# Designing a minibinder against a DUF5301 domain-containing protein from Paenibacillus kribbensis

Target sequence: MGQVNLEEIDTIEIIKSDDNPTNERKITVSDPKEIHQIINEFSQIQLKKSNSSPPSSDSYWITIRSKQERKLGLIILGEKNIVIYKYNSANPKNSIVSYEIISGYNGKLIQNLFK

Starting binder, 94 residues: MSEEEKKEKLERKFSRHYNFLKVYDAEHEDLFKKELKKKVREYAPEMFKNRKRFFQLMRFAVLEAEAEIKEKEGIDIEVEVDSEALEELYEALQ

Structure prediction before any mutation:
């Protein structure tokens, strides 16, 4: 996670996706304490760039907004991969980048939001 | 049915079923659909192997089309995928 100003984040939208559309769940987190907790957890994730195609897996599609504008997208694929979209990238070629998760990902945080 | 015939049938059905998209910029909706078609072509035939790949790669195709338009035109088009309508499209393609 880059240096995102936590006080400017309005919402975090999370879509839980699998192969059954009736199971797709969407939540929007707007409580500042919950937002800070989520961002702090994401900031601990260590990533390595990957050239692999996105794997077939259950996924979480996360959109972070500031001032109602999309700033960052994270697609968490299983517990092994994250694709990051930087909506404000100065170099559009690098606006969407795939990564492998090396360490620091705690899947329980996101899973508990859907309980 | 040949692979070319399947592709043509898909493109016709895809064109009729764009109702799975909520494009929040009506002025640029046609531009977005044009870019989306390009990304869908890039993901075929992988996109059509099973339900999970179809939904996953369609969502990636939408995201990448938004990014391409931002890169080329400087326009931030936000598009939402209606999952129930996308399911109807998937079933129509079977």
């Amino acid at each position: 996670m880059g240096q995102v100003n936590l006080e400017e984040i309005d919402t975090i939208e999370i879509i839980k996706s699998d192969d059954n559309p009736t199971n797709e769940r969407k939540i929007t987190v707007s409580d500042p304490k919950e937002i800070h907790q989520i961002i702090n957890e994401f900031s601990q994730i260590q990533l390595k760039k990957s050239n692999s195609s996105p794997p077939s897996s259950d996924s979480y599609w996360i959109t972070i907004r500031s001032k109602q504008e999309r700033k960052l997208g994270l697609i968490i694929l299983g517990e092994k991969n994250i694709v990051i979209y930087k909506y404000n990238s100065a170099n559009p070629k690098n606006s969407i980048v795939s990564y492998e998760i090396i360490s620091g990902y705690n899947g329980k945080l996101i899973q508990n939001l859907f309980k | 049915m040949s692979e070319e015939e399947k592709k043509e049938k898909l493109e016709r059905k895809f064109s009729r079923h764009y109702n799975f998209l909520k494009v929040y910029d009506a002025e640029h909706e046609d531009l977005f659909k044009k870019e989306l078609k390009k990304k869908v072509r890039e993901y075929a035939p992988e996109m059509f192997k099973n339900r999970k790949r179809f939904f996953q790669l369609m969502r990636f195709a939408v995201l990448e089309a938004e990014a391409e338009i931002k890169e080329k035109e400087g326009i931030d088009i936000e598009v939402e995928v209606d999952s129930e309508a996308l399911e109807e499209l998937y079933e129509a393609l079977q």

The site spans a sheet bearing the target's W61, I75, L77, V83, Y85 and I96. Around it lie the target's D18–E24 stretch, its S53–D58 loop, and its R65 and R70. The binder meets it with helix 4, the following loop and helix 5.

Every structure and outcome here comes from a prediction model and may not reflect real binding. Each round places mutations in the template, the best binder so far, and they carry forward only if the variant replaces it.

## 1. Q56→I and S83→P

How does this variant bind compared with the starting design? It is predicted to bind more tightly and becomes the template.

On binder helix 4, Q56 hydrogen-bonds to the backbone of target P55, whereas I56 rests against target S56. On helix 5, S83 hydrogen-bonds to target E24, whereas P83 lies against target P21. Binder R53 also gains a hydrogen bond to target S56, and binder L57 reaches target P54. Nonpolar contact may suit these proline-bearing edges, though neither mutation can take sole credit.

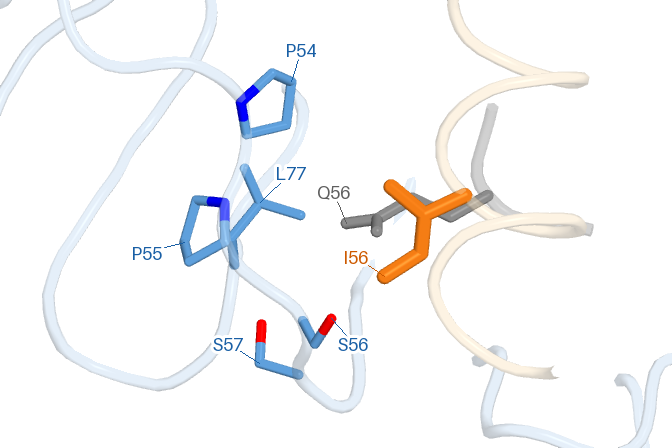
Q56→I near target P54, P55 and S56, with the old side chain gray, the new one orange and target residues blue. Throughout, dashed lines are the polar contacts of just the one model drawn; some don't hold up in repeat predictions, and the text doesn't count them.

## 2. K52→Y and F60→I

True or false: this variant would outperform the template? False, it is predicted to do far worse, and the model cannot place it reliably.

Both positions are on helix 4. In the template, K52 forms a salt bridge with target D58, while F60 nestles among target P54, W61, I75, L77 and V83. Tyrosine removes a positive charge beside an acidic patch, and isoleucine is smaller than the ring it replaces. Either could be costly.

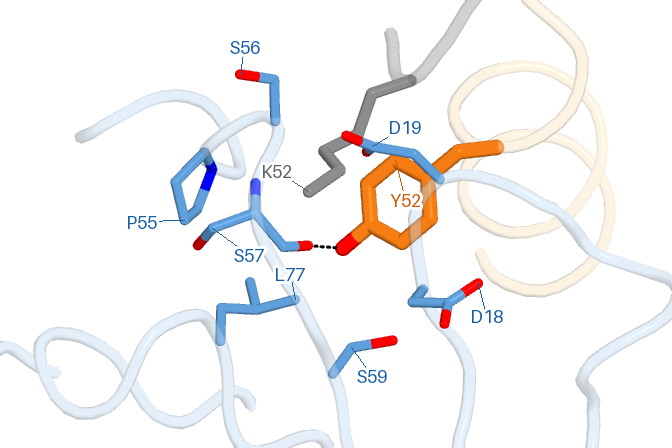
K52→Y near target D18, D19, S56 and S57.

## 3. R51→I and F60→W

Is the effect on affinity positive, negative or null? The prediction is negative.

On helix 4, position 51 trades a hydrogen bond to the backbone of target D19 for contact with target P21. W60 reaches target S53, P55 and I96 but leaves target W61 and L77, and binder R53 loses its bonds to target P54 and S56. The larger ring may fit the hydrophobic patch less well.

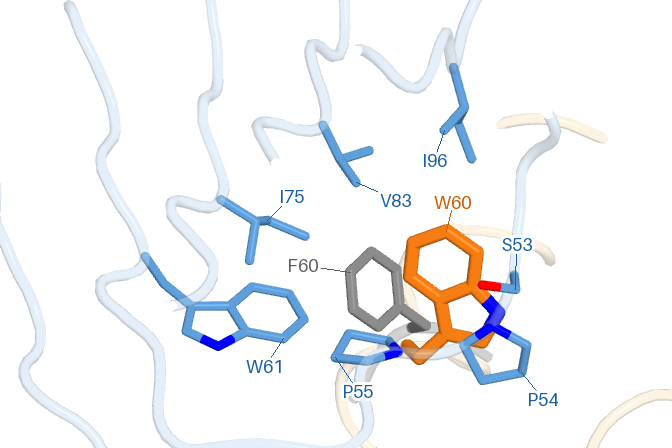
F60→W among target P54, W61, I75, V83 and I96.

## 4. F55→R and E87→I

Could this pair strengthen binding? Yes, it is predicted to, and both mutations enter the template.

On helix 4, F55 leans on target P21, whereas R55 hydrogen-bonds to target S17 and the backbone of target D18. On helix 5, E87 only grazes target N20 and P21, whereas I87 settles against P21. Binder K52 switches its salt bridge from target D58 to D19. Plausibly, arginine suits the acidic loop while isoleucine takes over covering the proline.

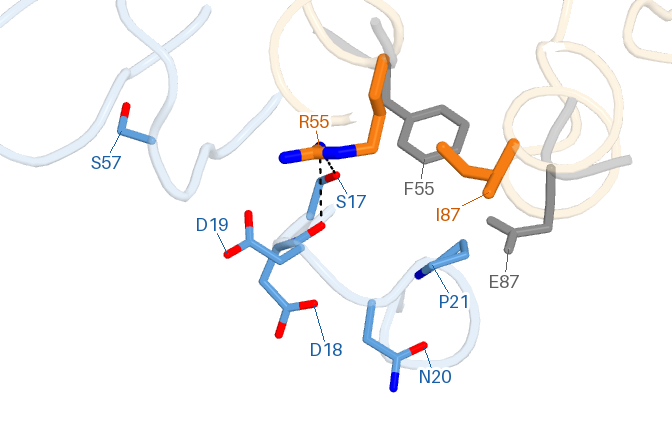
F55→R and E87→I beside target S17, D18, D19 and P21.

## 5. K52→R and I56→K

How does this variant compare with the template? Its predicted binding is far weaker.

R52 keeps the salt bridge to target D19. I56 has only glancing contacts in this template, and K56 adds a hydrogen bond to the backbone of target S56. Yet binder R53 loses its bonds to target P54 and S56, and binder L57 leaves target P54. Another positive charge on this crowded stretch of helix 4 may unsettle its neighbors.

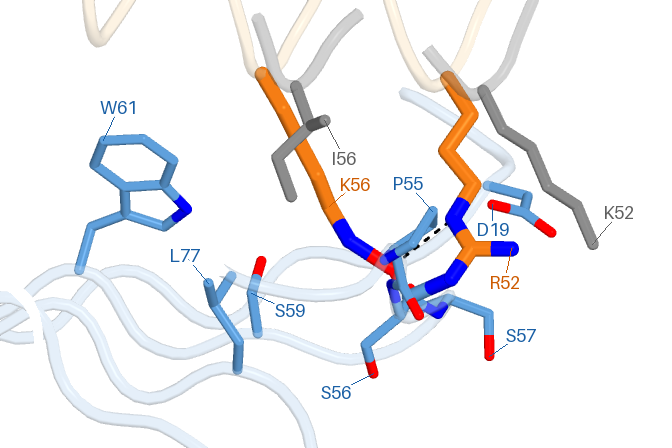
K52→R and I56→K near target D19, P55, S56 and S57.

## 6. R55→H and E78→N

True or false: this pair would beat the template? False, it is expected to fall far short.

H55 touches target P21 but lacks arginine's hydrogen bonds to target S17 and D18. In the binder's loop, E78 forms a salt bridge with target R65 and lies along target R70, while neutral N78 merely brushes R70. Polar links vanish at both ends of the site, which probably explains the drop.

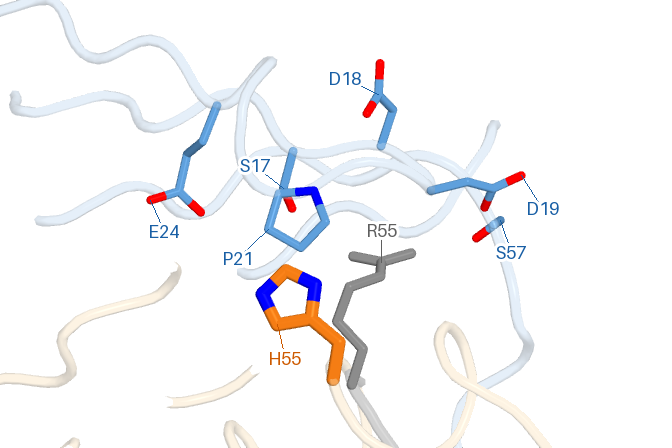
R55→H near target S17, D18, D19 and P21.

## 7. K52→R and I87→A

Is the effect here positive, negative or null? The predicted effect on affinity is positive, and this variant becomes the template.

Where K52 pairs with target D19, R52 pairs with target D58 and hydrogen-bonds to the backbone of target S57, still touching D19. Arginine's broad tip can serve several partners at once. A87 keeps the contact with target P21, so bulk seems unnecessary there. Since K52→R also appears in round 5, that loss now points toward I56→K, although the templates differ.

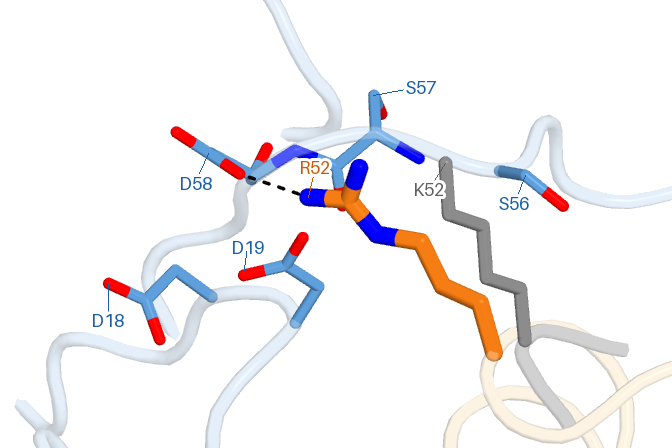
K52→R among target D19, S56, S57 and D58.

## 8. D76→E and D82→E

Could lengthening these two loop acids boost binding? No, it is predicted to weaken it.

E76 keeps the salt bridge to target R70 but loses aspartate's contact with target Y87. Position 82 has no lasting target contact in either form, and binder E84 slips off target P21. Charge alone is apparently insufficient, and the shorter side chain may fit better at 76.

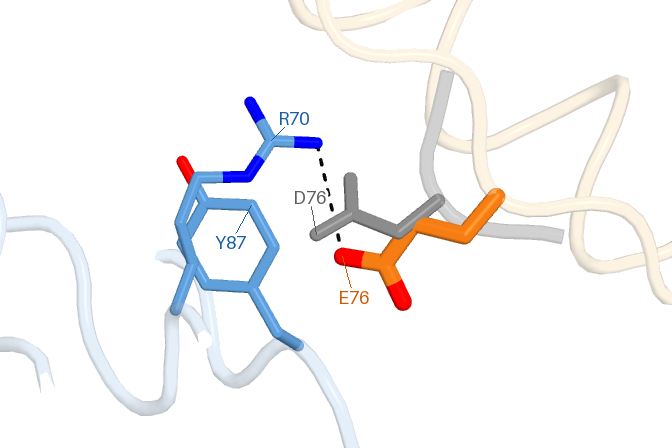
D76→E beside target R70 and Y87.

## 9. R53→K and I56→K

How does the variant with these two lysines bind? It is modelled as binding far more weakly than the template.

R53 hydrogen-bonds to target S56 and the backbone of target P54, but K53 holds no lasting contact. K56 only skims the loop that I56 rests on, and binder L57 leaves target P54. Lysine preserves the charge at 53, so arginine's hydrogen-bonding geometry may be what matters, though I56→K clouds the comparison.

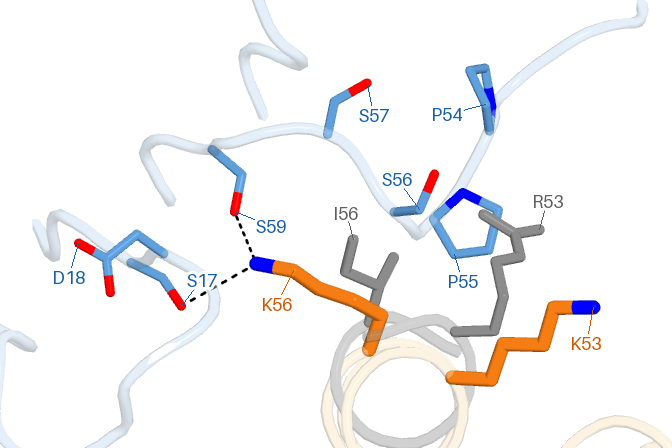
R53→K and I56→K along target P54, P55, S56 and S57.

## 10. I56→K and F60→M

True or false: this variant would surpass the template? False, its predicted binding is weaker.

K56 moves from isoleucine's spot on target S56 to touch target P54, P55 and L77 and bond to the backbone of target S53. M60 retains target W61 and V83 but gives up P54, I75 and L77. Flexible methionine seems to fill the patch less completely than a ring, and binder R53 again loses its bond to target P54.

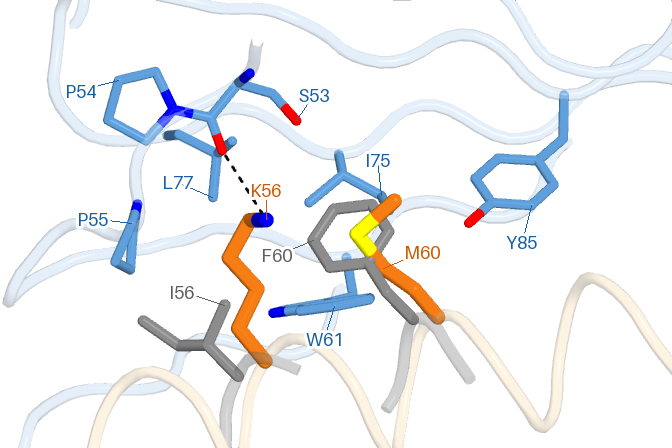
I56→K and F60→M near target S53, P54, W61 and L77.

## 11. E64→W and D76→L

Is the effect on affinity positive, negative or null? It is predicted to be strongly negative, with no dependable binding arrangement.

In the template, E64 on helix 4 lies against target I96, and D76 engages target R70 and Y87. Leucine cannot form the salt bridge, and tryptophan may be too bulky, but these explanations remain inferences.

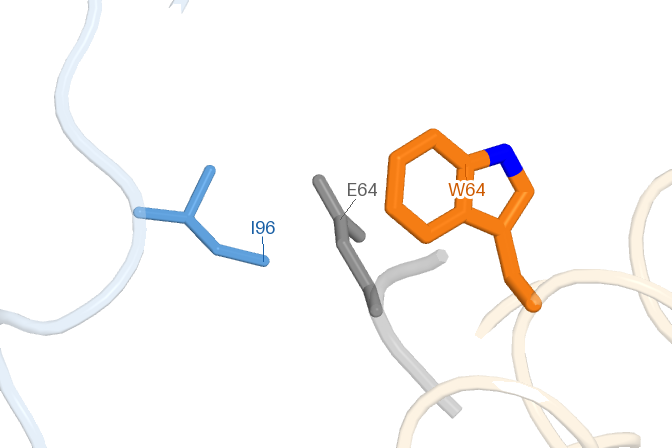
E64→W near target I96, with the variant laid onto the template's pose.

## 12. K70→Y and D76→E

Could this combination improve binding? No, binding is expected to drop sharply.

Late in helix 4, K70 hydrogen-bonds to target N88, whereas Y70 simply leans on it. E76 bonds to N88 instead of engaging target R70 and Y87. The binder shifts, with its F60 leaving target L77 and its A67 leaving target I96. The lost salt bridge may have helped hold the helix in register.

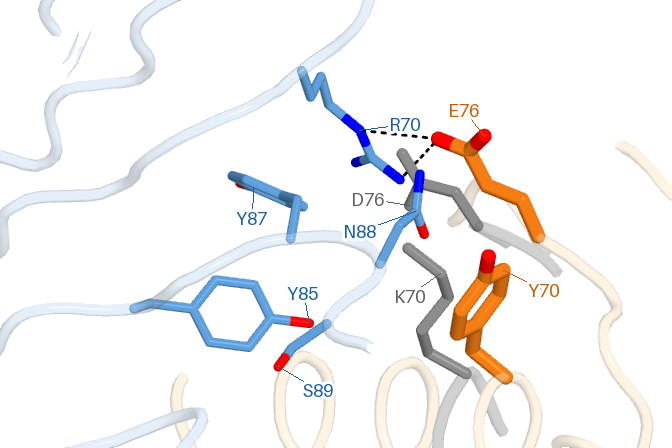
K70→Y and D76→E near target R70, Y87 and N88.

## 13. L10→A and K70→Y

How does this variant fare against the template? It is predicted to bind more weakly.

Y70 again replaces the hydrogen bond to target N88 with simple contact. Position 10, on helix 1, has no lasting target contact before or after. That casts suspicion on the tyrosine, although trimming a leucine could also loosen the binder's own fold.

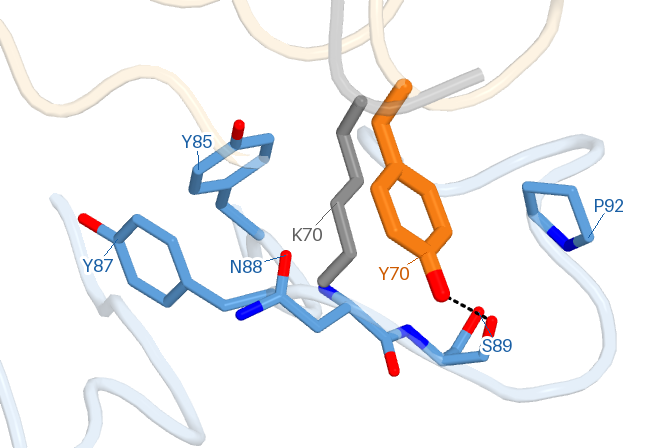
K70→Y near target Y87, N88 and P92.

## 14. K70→Y and L93→F

True or false: this pair would outdo the template? False, it is predicted to do far worse.

This time Y70 both touches target N88 and bonds to its backbone, while position 93 on helix 5 stays out of the interface. Binder R52 and R55 gain salt bridges to target D19, but R55 leaves target P21 and binder F60 leaves target L77. Every tyrosine variant at 70 loses, even with a hydrogen bond, so lysine's charge or slimness may matter. The contacts do not explain the size of this drop.

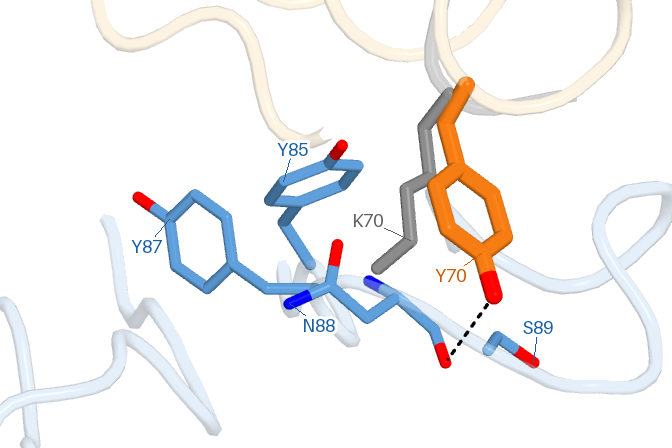
K70→Y beside target Y85, Y87, N88 and S89.

## 15. F60→R and P83→E

Is the effect positive, negative or null? Predicted affinity falls steeply, and the model finds no trustworthy placement.

Arginine would bring a charge into the hydrophobic patch that F60 fills. Glutamate would replace a proline lying against target P21 and E24, putting one acid near another. Both look unfavorable, and their effects cannot be separated.

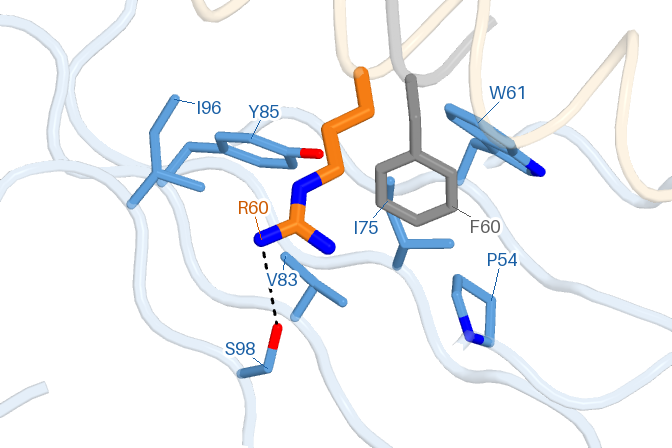
F60→R near target P54, W61, I75 and V83.

## 16. L57→V and L63→F

Could these hydrophobic swaps on helix 4 tighten binding? No, they are predicted to weaken it greatly.

The shorter V57 no longer reaches target P54. L63 touches target Y85 and I96, but F63 keeps only Y85. Hydrogen bonds from binder R53 to target S56 and from binder K70 to target N88 also disappear. Shape appears to matter here as well as hydrophobicity.

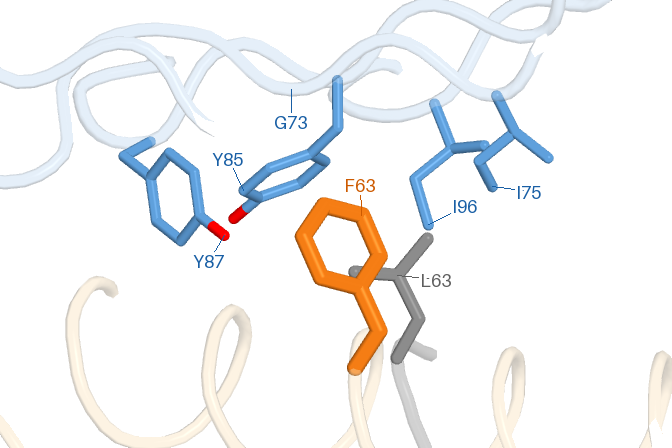
L63→F near target I75, Y85 and I96.

## 17. E66→K and E78→T

How does this variant bind relative to the template? Its computed binding is far weaker.

E66 on helix 4 and E78 in the loop form salt bridges with target R70 and R65, respectively. Neither replacement keeps a lasting contact, and the binder adopts a different pose. Removing one acid and reversing the other's charge probably releases this end of the interface.

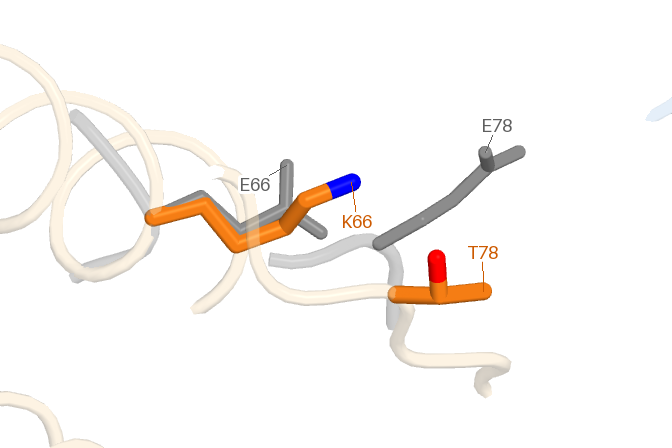
E66→K and E78→T, with the old binder laid onto the new pose and no target residue close enough to draw.

## 18. E66→Y and A87→R

True or false: this variant would bind better than the template? False, it is predicted to be far worse, with no convincing bound arrangement.

Tyrosine cannot reproduce the salt bridge from E66 to target R70. Arginine puts a long, charged side chain where A87 sits against target P21. Losing the acid is a plausible cause, as in round 17, but position 87 may contribute.

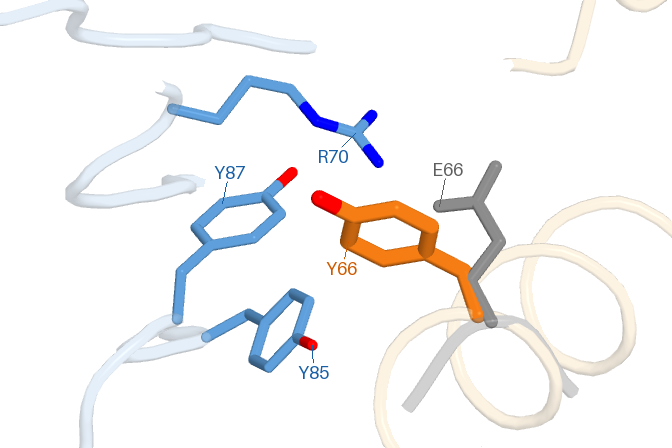
E66→Y near target R70, Y85 and Y87, with the variant laid onto the template's pose.

## 19. R53→Q and R59→S

Is the effect on affinity positive, negative or null? The prediction is strongly negative.

On helix 4, Q53 keeps the bond to the backbone of target P54 but only touches target S56, without bonding to it. S59 still contacts target W61 but loses the salt bridge to target E24. Binder R55 also lets go of target D18, D19 and P21, suggesting that these arginines work as a network.

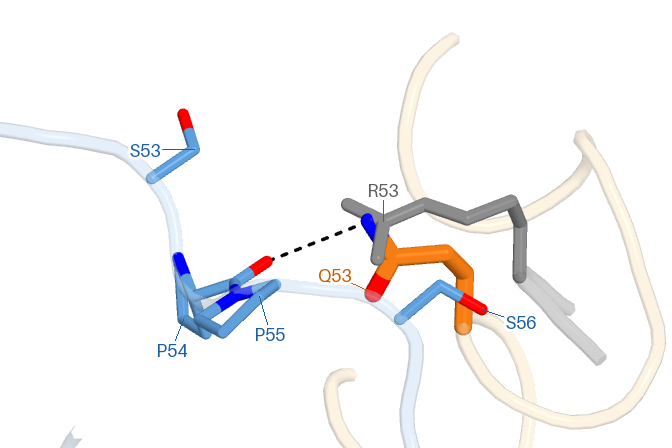
R53→Q beside target S53, P54, P55 and S56.

## The best design

The template from round 7 is the best overall. It carries K52→R, F55→R, Q56→I, S83→P and E87→A, the last by way of isoleucine. It is predicted to bind far better than the starting design, with a confidently modelled interface.

Final sequence: MSEEEKKEKLERKFSRHYNFLKVYDAEHEDLFKKELKKKVREYAPEMFKNRRRFRILMRFAVLEAEAEIKEKEGIDIEVEVDPEALAELYEALQ

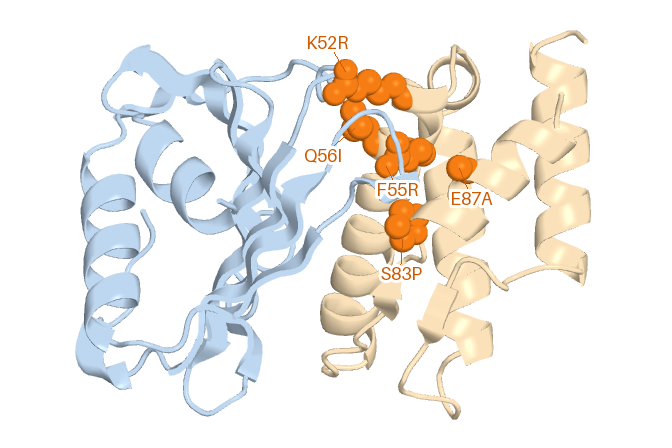
The final complex, with the target pale blue, the binder pale orange and side chains that differ from the start as orange spheres.

## What does this target want from a binder?

Because the mutations come in pairs, preferences at single positions remain inferences. At the center, the predictions favor closely fitted nonpolar side chains: binder F60 in the patch around target W61, I75, L77 and V83, binder L63 and A67 against target Y85 and I96, and binder I56 and L57 along the target's P54–S56 stretch.

On one flank, they favor arginines at binder positions 52, 53, 55 and 59, serving target D58, E24 and the nearby loop backbones. On the other, they favor binder E66, D76 and E78 facing target R65 and R70, with binder K70 reaching target N88. Compact binder residues, P83 and A87, suffice to cover target P21.

The predictions argue against replacing the binder's F60, putting lysine at 56 or tyrosine at 70, and removing the acids that face the target's arginines. Even swaps that preserve charge or hydrophobicity need care, since this site appears sensitive to side-chain length and shape.